Minibinder design against the RelE toxin of Flavobacteriaceae

A helical methionine, surrounded by aliphatic side chains and a scattering of lysines, marks the binding site on the addiction module toxin RelE from Flavobacteriaceae. The binder is a helical protein of 88 residues.

Target sequence: MNYKLKILPRAKFDLKEIAVWYDEEVQKGLGKRFLSSVKREMALVQKNPLFFQTKYDNNKTVLVRNFPYLIHYEIINSHIVVKAVLHTARSPKNYPK

Starting binder: SLEDEEAAVEGMLQFADLFAEPVHEGGSESFPEGLKEDFIEDLKEITGFSEEDREKVLNAYMEAYEEDPNGKKARAAALKAYRELAAQ

A model of the two together, with the target as the first chain:
Amino acid sequence: MNYKLKILPRAKFDLKEIAVWYDEEVQKGLGKRFLSSVKREMALVQKNPLFFQTKYDNNKTVLVRNFPYLIHYEIINSHIVVKAVLHTARSPKNYPK
Amino acid sequence: SLEDEEAAVEGMLQFADLFAEPVHEGGSESFPEGLKEDFIEDLKEITGFSEEDREKVLNAYMEAYEEDPNGKKARAAALKAYRELAAQ
């Protein structure tokens, strides 16, 4: 069964804000590299959606390769629902439900 | 498989919504253009489509979004274009 990717508005906002921040505050082009890494991780999750462990509530996390960000997602009705993309230092109390 | 390829294209289209929105103030003017180039490159890696066919998929997205700013409809239009090209 092929799981479909859905990125919720909060997560789209997170991705855009992080990518813009990297390009403006660190190095032009780095935001694009960040988004490429996010795309790669989500493609890997799509290939093996049940492989990754639940971390809290019904959510799973995956680290964006080479960046200090976790993608927070849940598997719902054959969808991979991305809820947020948060810095690894972010307090768990601010995680999505 | 073709089902796996279609799911990958559909997933990639979720990212297309990032560049359909207005350009960021004070951001990189090349950022929206870089995202379009990423879209084209991602389709090449996923489908092996020619540059012309990949542009048809992107244009289907952009035209639908311009007509009605709705990512779901835009993604559906692009997916339809993909399916028609994949069937050739």
């Amino acid at each position: 069964m092929n799981y479909k990717l859905k990125i919720l508005p909060r997560a789209k906002f997170d991705l855009k804000e992080i990518a813009v921040w990297y390009d403006e505050e660190v190095q032009k082009g780095l935001g694009k590299r960040f988004l490429s890494s996010v795309k790669r991780e989500m493609a890997l999750v799509q290939k093996n959606p049940l492989f990754f462990q639940t971390k809290y509530d019904n959510n799973k996390t995956v680290l964006v390769r080479n960046f200090p960000y976790l993608i927070h997602y849940e598997i719902i009705n054959s969808h991979i629902v991305v809820k947020a993309v948060l810095h690894t230092a972010r307090s768990p109390k601010n995680y999505p439900k | 498989s073709l089902e796996d390829e279609e799911a990958a294209v559909e997933g990639m289209l979720q990212f297309a919504d990032l560049f359909a929105e207005p350009v960021h103030e004070g951001g990189s003017e090349s950022f929206p253009e870089g995202l379009k180039e990423d879209f084209i490159e991602d389709l090449k890696e996923i489908t092996g489509f020619s540059e012309e066919d990949r542009e048809k998929v992107l244009n289907a997205y952009m035209e639908a979004y311009e007509e009605d700013p709705n990512g779901k409809k835009a993604r559906a239009a692009a997916l339809k274009a993909y399916r028609e090209l994949a069937a050739q």

Nothing here is measured: the structures are computed, and so is each effect on binding. Every candidate is compared with the parent sequence, the best design so far, and its edits are numbered by binder position.

1. Q14M with D42E is predicted to impair binding. In the parent sequence, Gln14 lies along target Leu5, Lys6 and Ile7 and hydrogen-bonds to the Ile7 backbone, while Asp42 forms a salt bridge with target Lys39. Methionine cannot make that hydrogen bond, but the candidate has no reliable pose to confirm a cause.

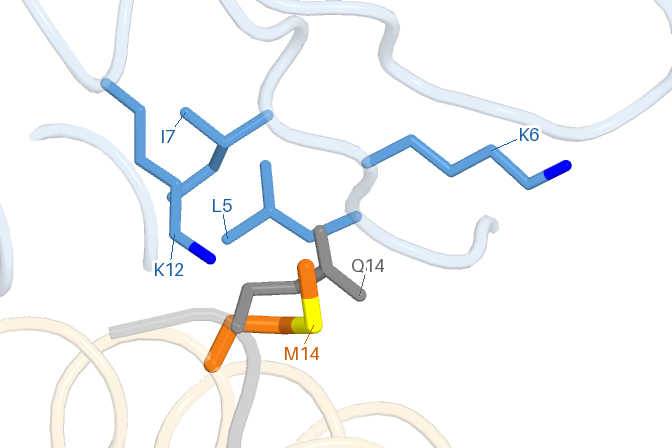
Q14M beside target Leu5, Lys6, Ile7 and Lys12, with the old side chain gray, the new one orange and target residues blue. Here and below, any dashes link polar atoms that lie close in one sampled model; the discussion ignores those that don't recur across predictions.

2. E10A with L18F is far less likely to bind, by the model, and its placement is uncertain. Alanine gives up the salt bridge from Glu10 to target Lys4. Phenylalanine may be too bulky where Leu18 rests against target Lys12 and Leu15.

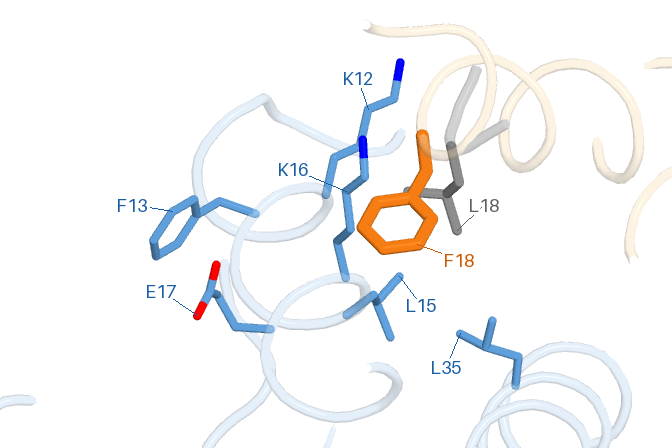
L18F, overlaid on the earlier pose, near target Lys12, Leu15 and Lys16.

3. With E10L and H24M, predicted binding is reduced. Leu10 still touches target Lys4 but cannot pair with its charge, and Met24 only grazes target Val20, which His24 packed against. Either loss could contribute.

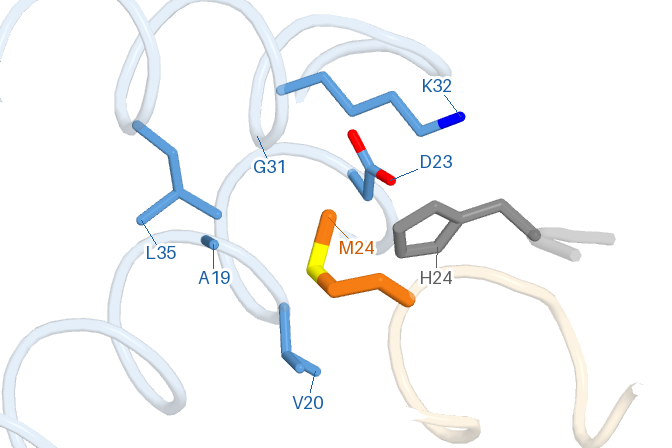
H24M near target Ala19, Val20 and Asp23, with the old binder overlaid on the new pose.

4. F15W with D38E is predicted to destabilize the complex. Phe15 sits among target Leu5, Ile7, Val38 and Lys39, and Asp38 in the second helix pairs with target Lys32. Both replacements keep the chemistry but add size, which may spoil the fit; no dependable pose emerges.

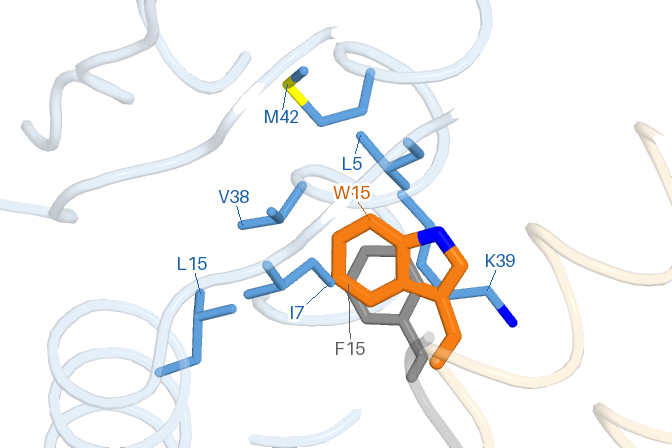
F15W among target Leu5, Ile7, Val38, Lys39 and Met42.

5. G34R with D38I is less likely to bind, by the model. Isoleucine removes the salt bridge to target Lys32, and arginine brings a positive charge to a loop position beside that lysine. Unfavorable electrostatics are plausible, though the pose is too uncertain to tell.

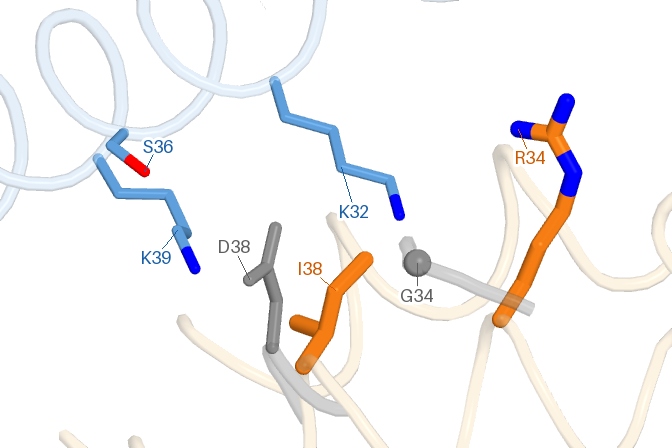
D38I and G34R near target Lys32, Ser36 and Lys39.

6. G11A with H24R leaves predicted binding essentially unchanged, and the parent sequence stays. Ala11 packs against target Leu5, which glycine hardly reached, but Arg24 loses the contact with target Val20. The binder's salt bridge from Glu10 to target Lys4 also goes, so gains and losses may cancel.

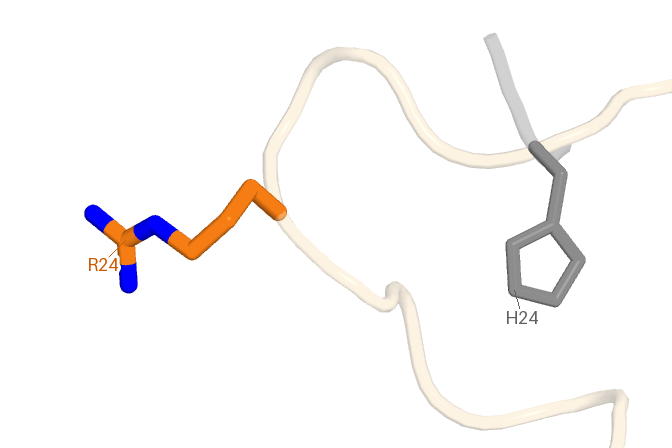
H24R, with the old binder overlaid on the new pose and no target residue close enough to draw.

7. A8N with P22I is predicted to improve binding, and both edits carry forward. Ala8 had no steady partner, whereas Asn8 hydrogen-bonds to target Asn2. Ile22 packs against target Lys16, which proline only brushed, and may also make the first helix more regular. The pose shifts: binder Asp4 engages target Met1 and Asn2, while Glu10 loses its salt bridge and Gln14 some of its packing.

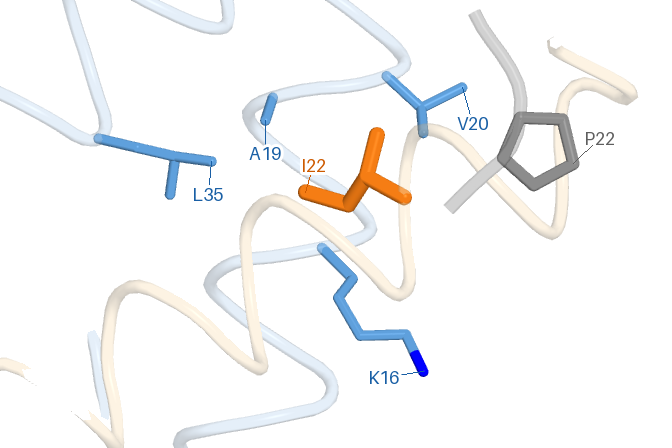
P22I near target Lys16, Ala19, Val20 and Leu35, with the old binder overlaid on the new pose.

8. N8L with S30L is predicted to stabilize the complex and becomes the parent sequence. Leu8 trades the hydrogen bond for broader packing against target Asn2, Gln46 and Lys47, whose side-chain carbons can accommodate a nonpolar neighbor. Loop residue Leu30 only skims target Asp23, so position 8 is the likelier contributor, though it is not tested alone.

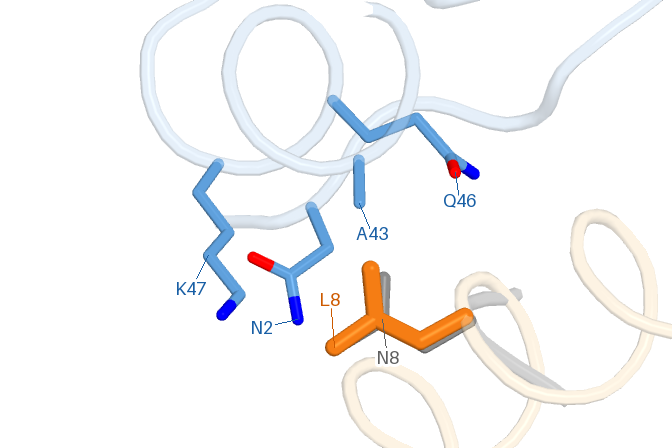
N8L beside target Asn2, Ala43, Gln46 and Lys47.

9. Predicted binding is reduced by L8E with E21Y. Glu8 hydrogen-bonds to target Asn2 but gives up the packing on Gln46 and Lys47. Tyr21 leans on target Lys16, replacing the salt bridges that Glu21 made with Lys12 and Lys16. The result fits a preference for nonpolar packing at position 8, but tyrosine may share the cost.

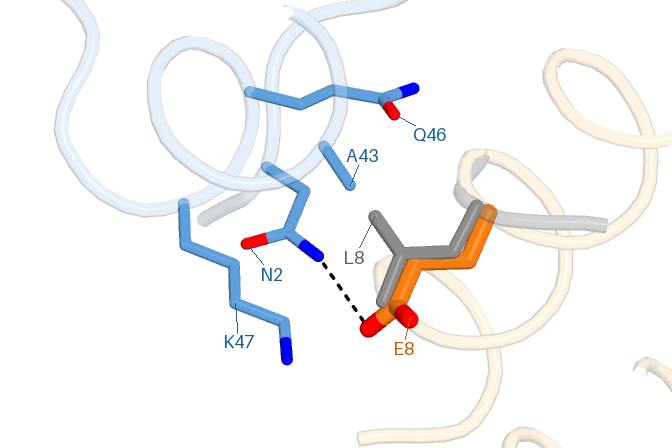
L8E beside target Asn2, Ala43, Gln46 and Lys47.

10. E21Q with G71N is more likely to bind, by the model, and both edits are kept. Gln21 makes a neutral hydrogen bond to target Lys16 in place of the salt bridges. Binder position 71, in a loop, has no steady target contact before or after. These contacts do not explain the gain.

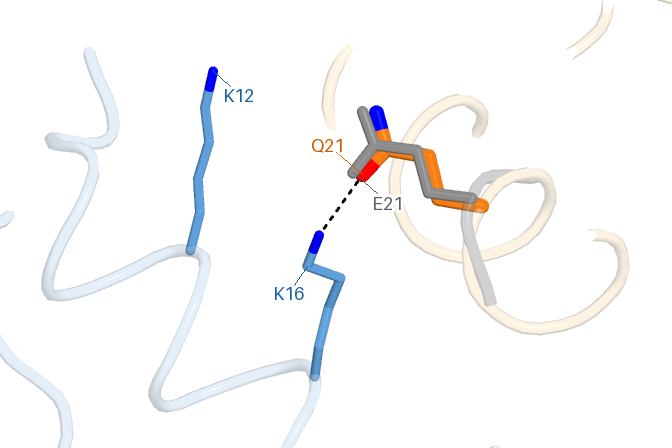
E21Q beside target Lys12 and Lys16.

11. With Q21E and E63K, predicted binding is about the same, and neither edit is retained. Glu21 restores a salt bridge to target Lys16, while position 63 in the third helix stays out of contact. This suggests that either an acid or glutamine can serve Lys16, and cautions against crediting the previous gain to Gln21 alone.

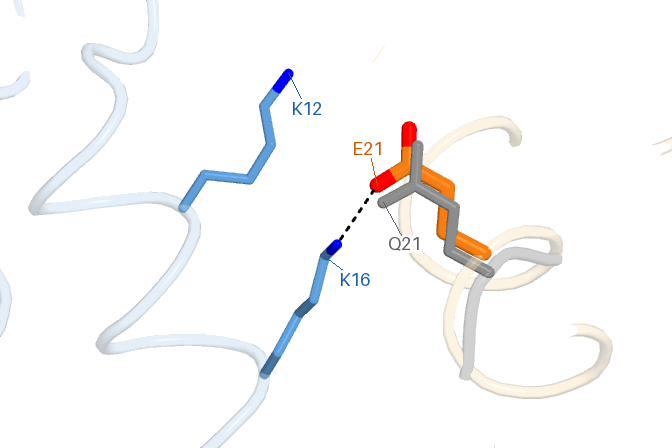
Q21E beside target Lys12 and Lys16.

12. L18Q with G34P is predicted to impair binding severely. Leu18 packed against target Lys12, Leu15 and Lys16; in a shifted pose, Gln18 lies against Leu5 instead. Pro34 touches target Lys32 and Arg33, but binder Asp4 loses its hydrogen bonds to target Asn2. A polar side chain probably suits leucine's patch poorly, and proline may also alter the loop.

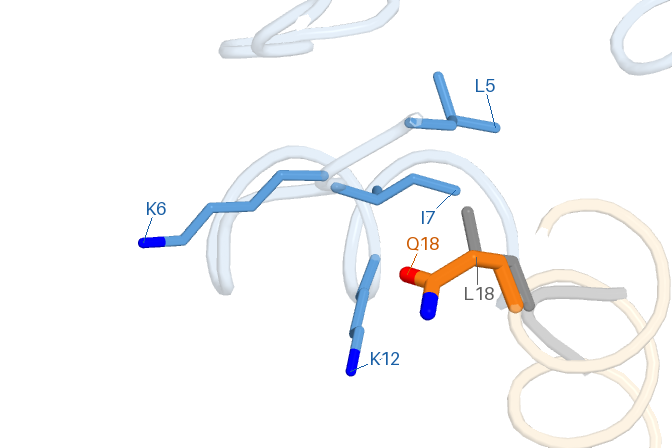
L18Q near target Leu5, Lys6, Ile7 and Lys12, with the old binder overlaid on the new pose.

13. L8Q with F15T is much less likely to bind, by the model, and yields no trustworthy pose. Both edits replace nonpolar packing residues with polar ones. Threonine in particular seems too small to cover target Ile7, Val38, Lys39 and Met42 as Phe15 does in the parent sequence.

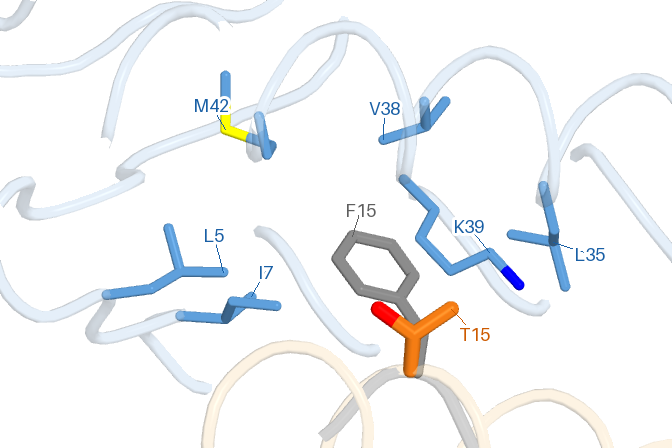
F15T, overlaid on the earlier pose, among target Ile7, Val38, Lys39 and Met42.

14. For G11A with K36R, predicted binding is sharply reduced. Ala11 again reaches target Leu5, and position 36 has no steady contact either way. Elsewhere, binder Leu8, Phe19 and Gln21 lose contacts with target Lys47, Lys32 and Lys16, respectively. G11A was tolerated in candidate 6, so the new background or Arg36 may matter; the local contacts do not settle it.

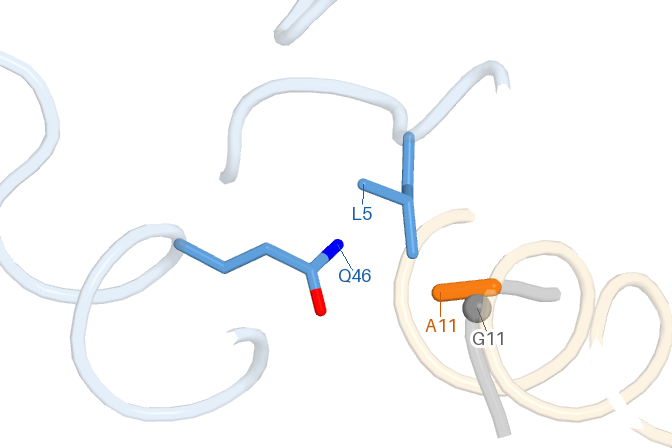
G11A beside target Leu5 and Gln46.

15. E5N with F19Y is predicted to destabilize the complex greatly. Glu5 had only a marginal contact with target Asn2, but Phe19 packed against target Lys32 and Leu35, and neither replacement holds a steady contact. Binder Phe15 also loses target Met42. The added hydroxyl may be unwelcome on this nonpolar surface.

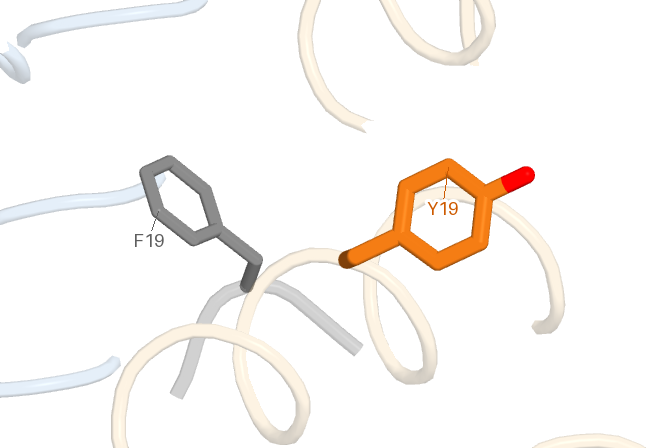
F19Y, with the old binder overlaid on the new pose and no target residue within drawing range.

16. L18F with G34N is predicted to impair binding heavily. Phe18 keeps target Lys12 and Leu15 but loses Lys16, while Asn34 settles against target Lys32. Farther along the helix, binder Asp4 and Leu8 lose contacts with target Asn2. As in candidate 2, the ring may seat the helix less well than leucine.

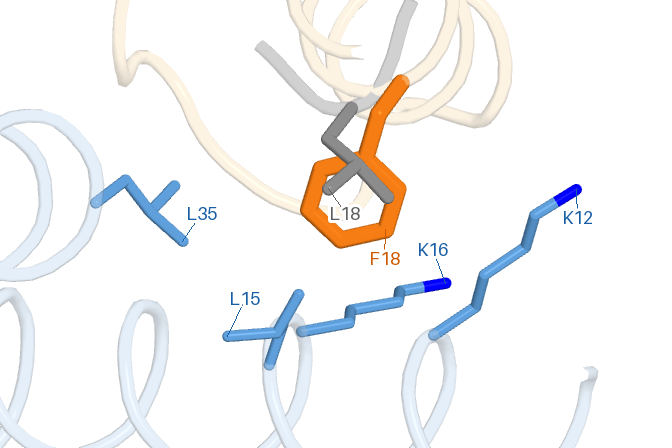
L18F among target Lys12, Leu15, Lys16 and Leu35.

17. F15E with Q21N is far less likely to bind, by the model, and cannot be placed reliably. Glutamate puts a charge where Phe15 covered target Ile7, Val38 and Met42, which is probably costly. The shorter Asn21 may also fall short of target Lys16.

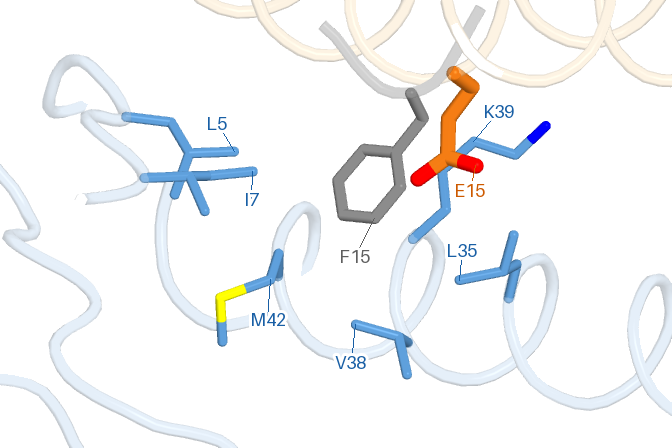
F15E, overlaid on the earlier pose, among target Ile7, Val38, Lys39 and Met42.

The best design is candidate 10, which differs from the start by A8L, E21Q, P22I, S30L and G71N. Its predicted binding is greatly improved, and its interface is modelled with confidence.

Final binder: SLEDEEALVEGMLQFADLFAQIVHEGGSELFPEGLKEDFIEDLKEITGFSEEDREKVLNAYMEAYEEDPNNKKARAAALKAYRELAAQ

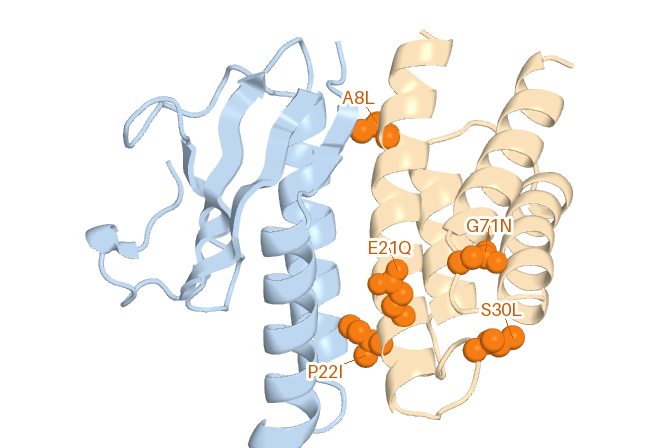
The final complex, with the target pale blue, the binder pale orange and side chains that differ from the start as orange spheres.

The predictions favor a first helix with a well-fitted nonpolar face, although paired edits leave each position's share uncertain. Binder Phe15 covers target Ile7, Val38, Lys39 and Met42; Leu18 meets Lys12, Leu15 and Lys16; and Phe19 rests on Lys32 and Leu35. Leu8 extends this face to target Gln46 and Lys47, and Ile22 adds packing on Lys16.

Around that face, the favored contacts are polar: binder Asp4 to target Asn2, Gln14 to the target's strand backbone, glutamine or glutamate at position 21 to target Lys16, and Asp38 and Asp42 to target Lys32 and Lys39. The predictions argue against polar or larger side chains at binder positions 15 and 18, tyrosine at 19, and replacing the glycine at 34 or the aspartates at 38 and 42.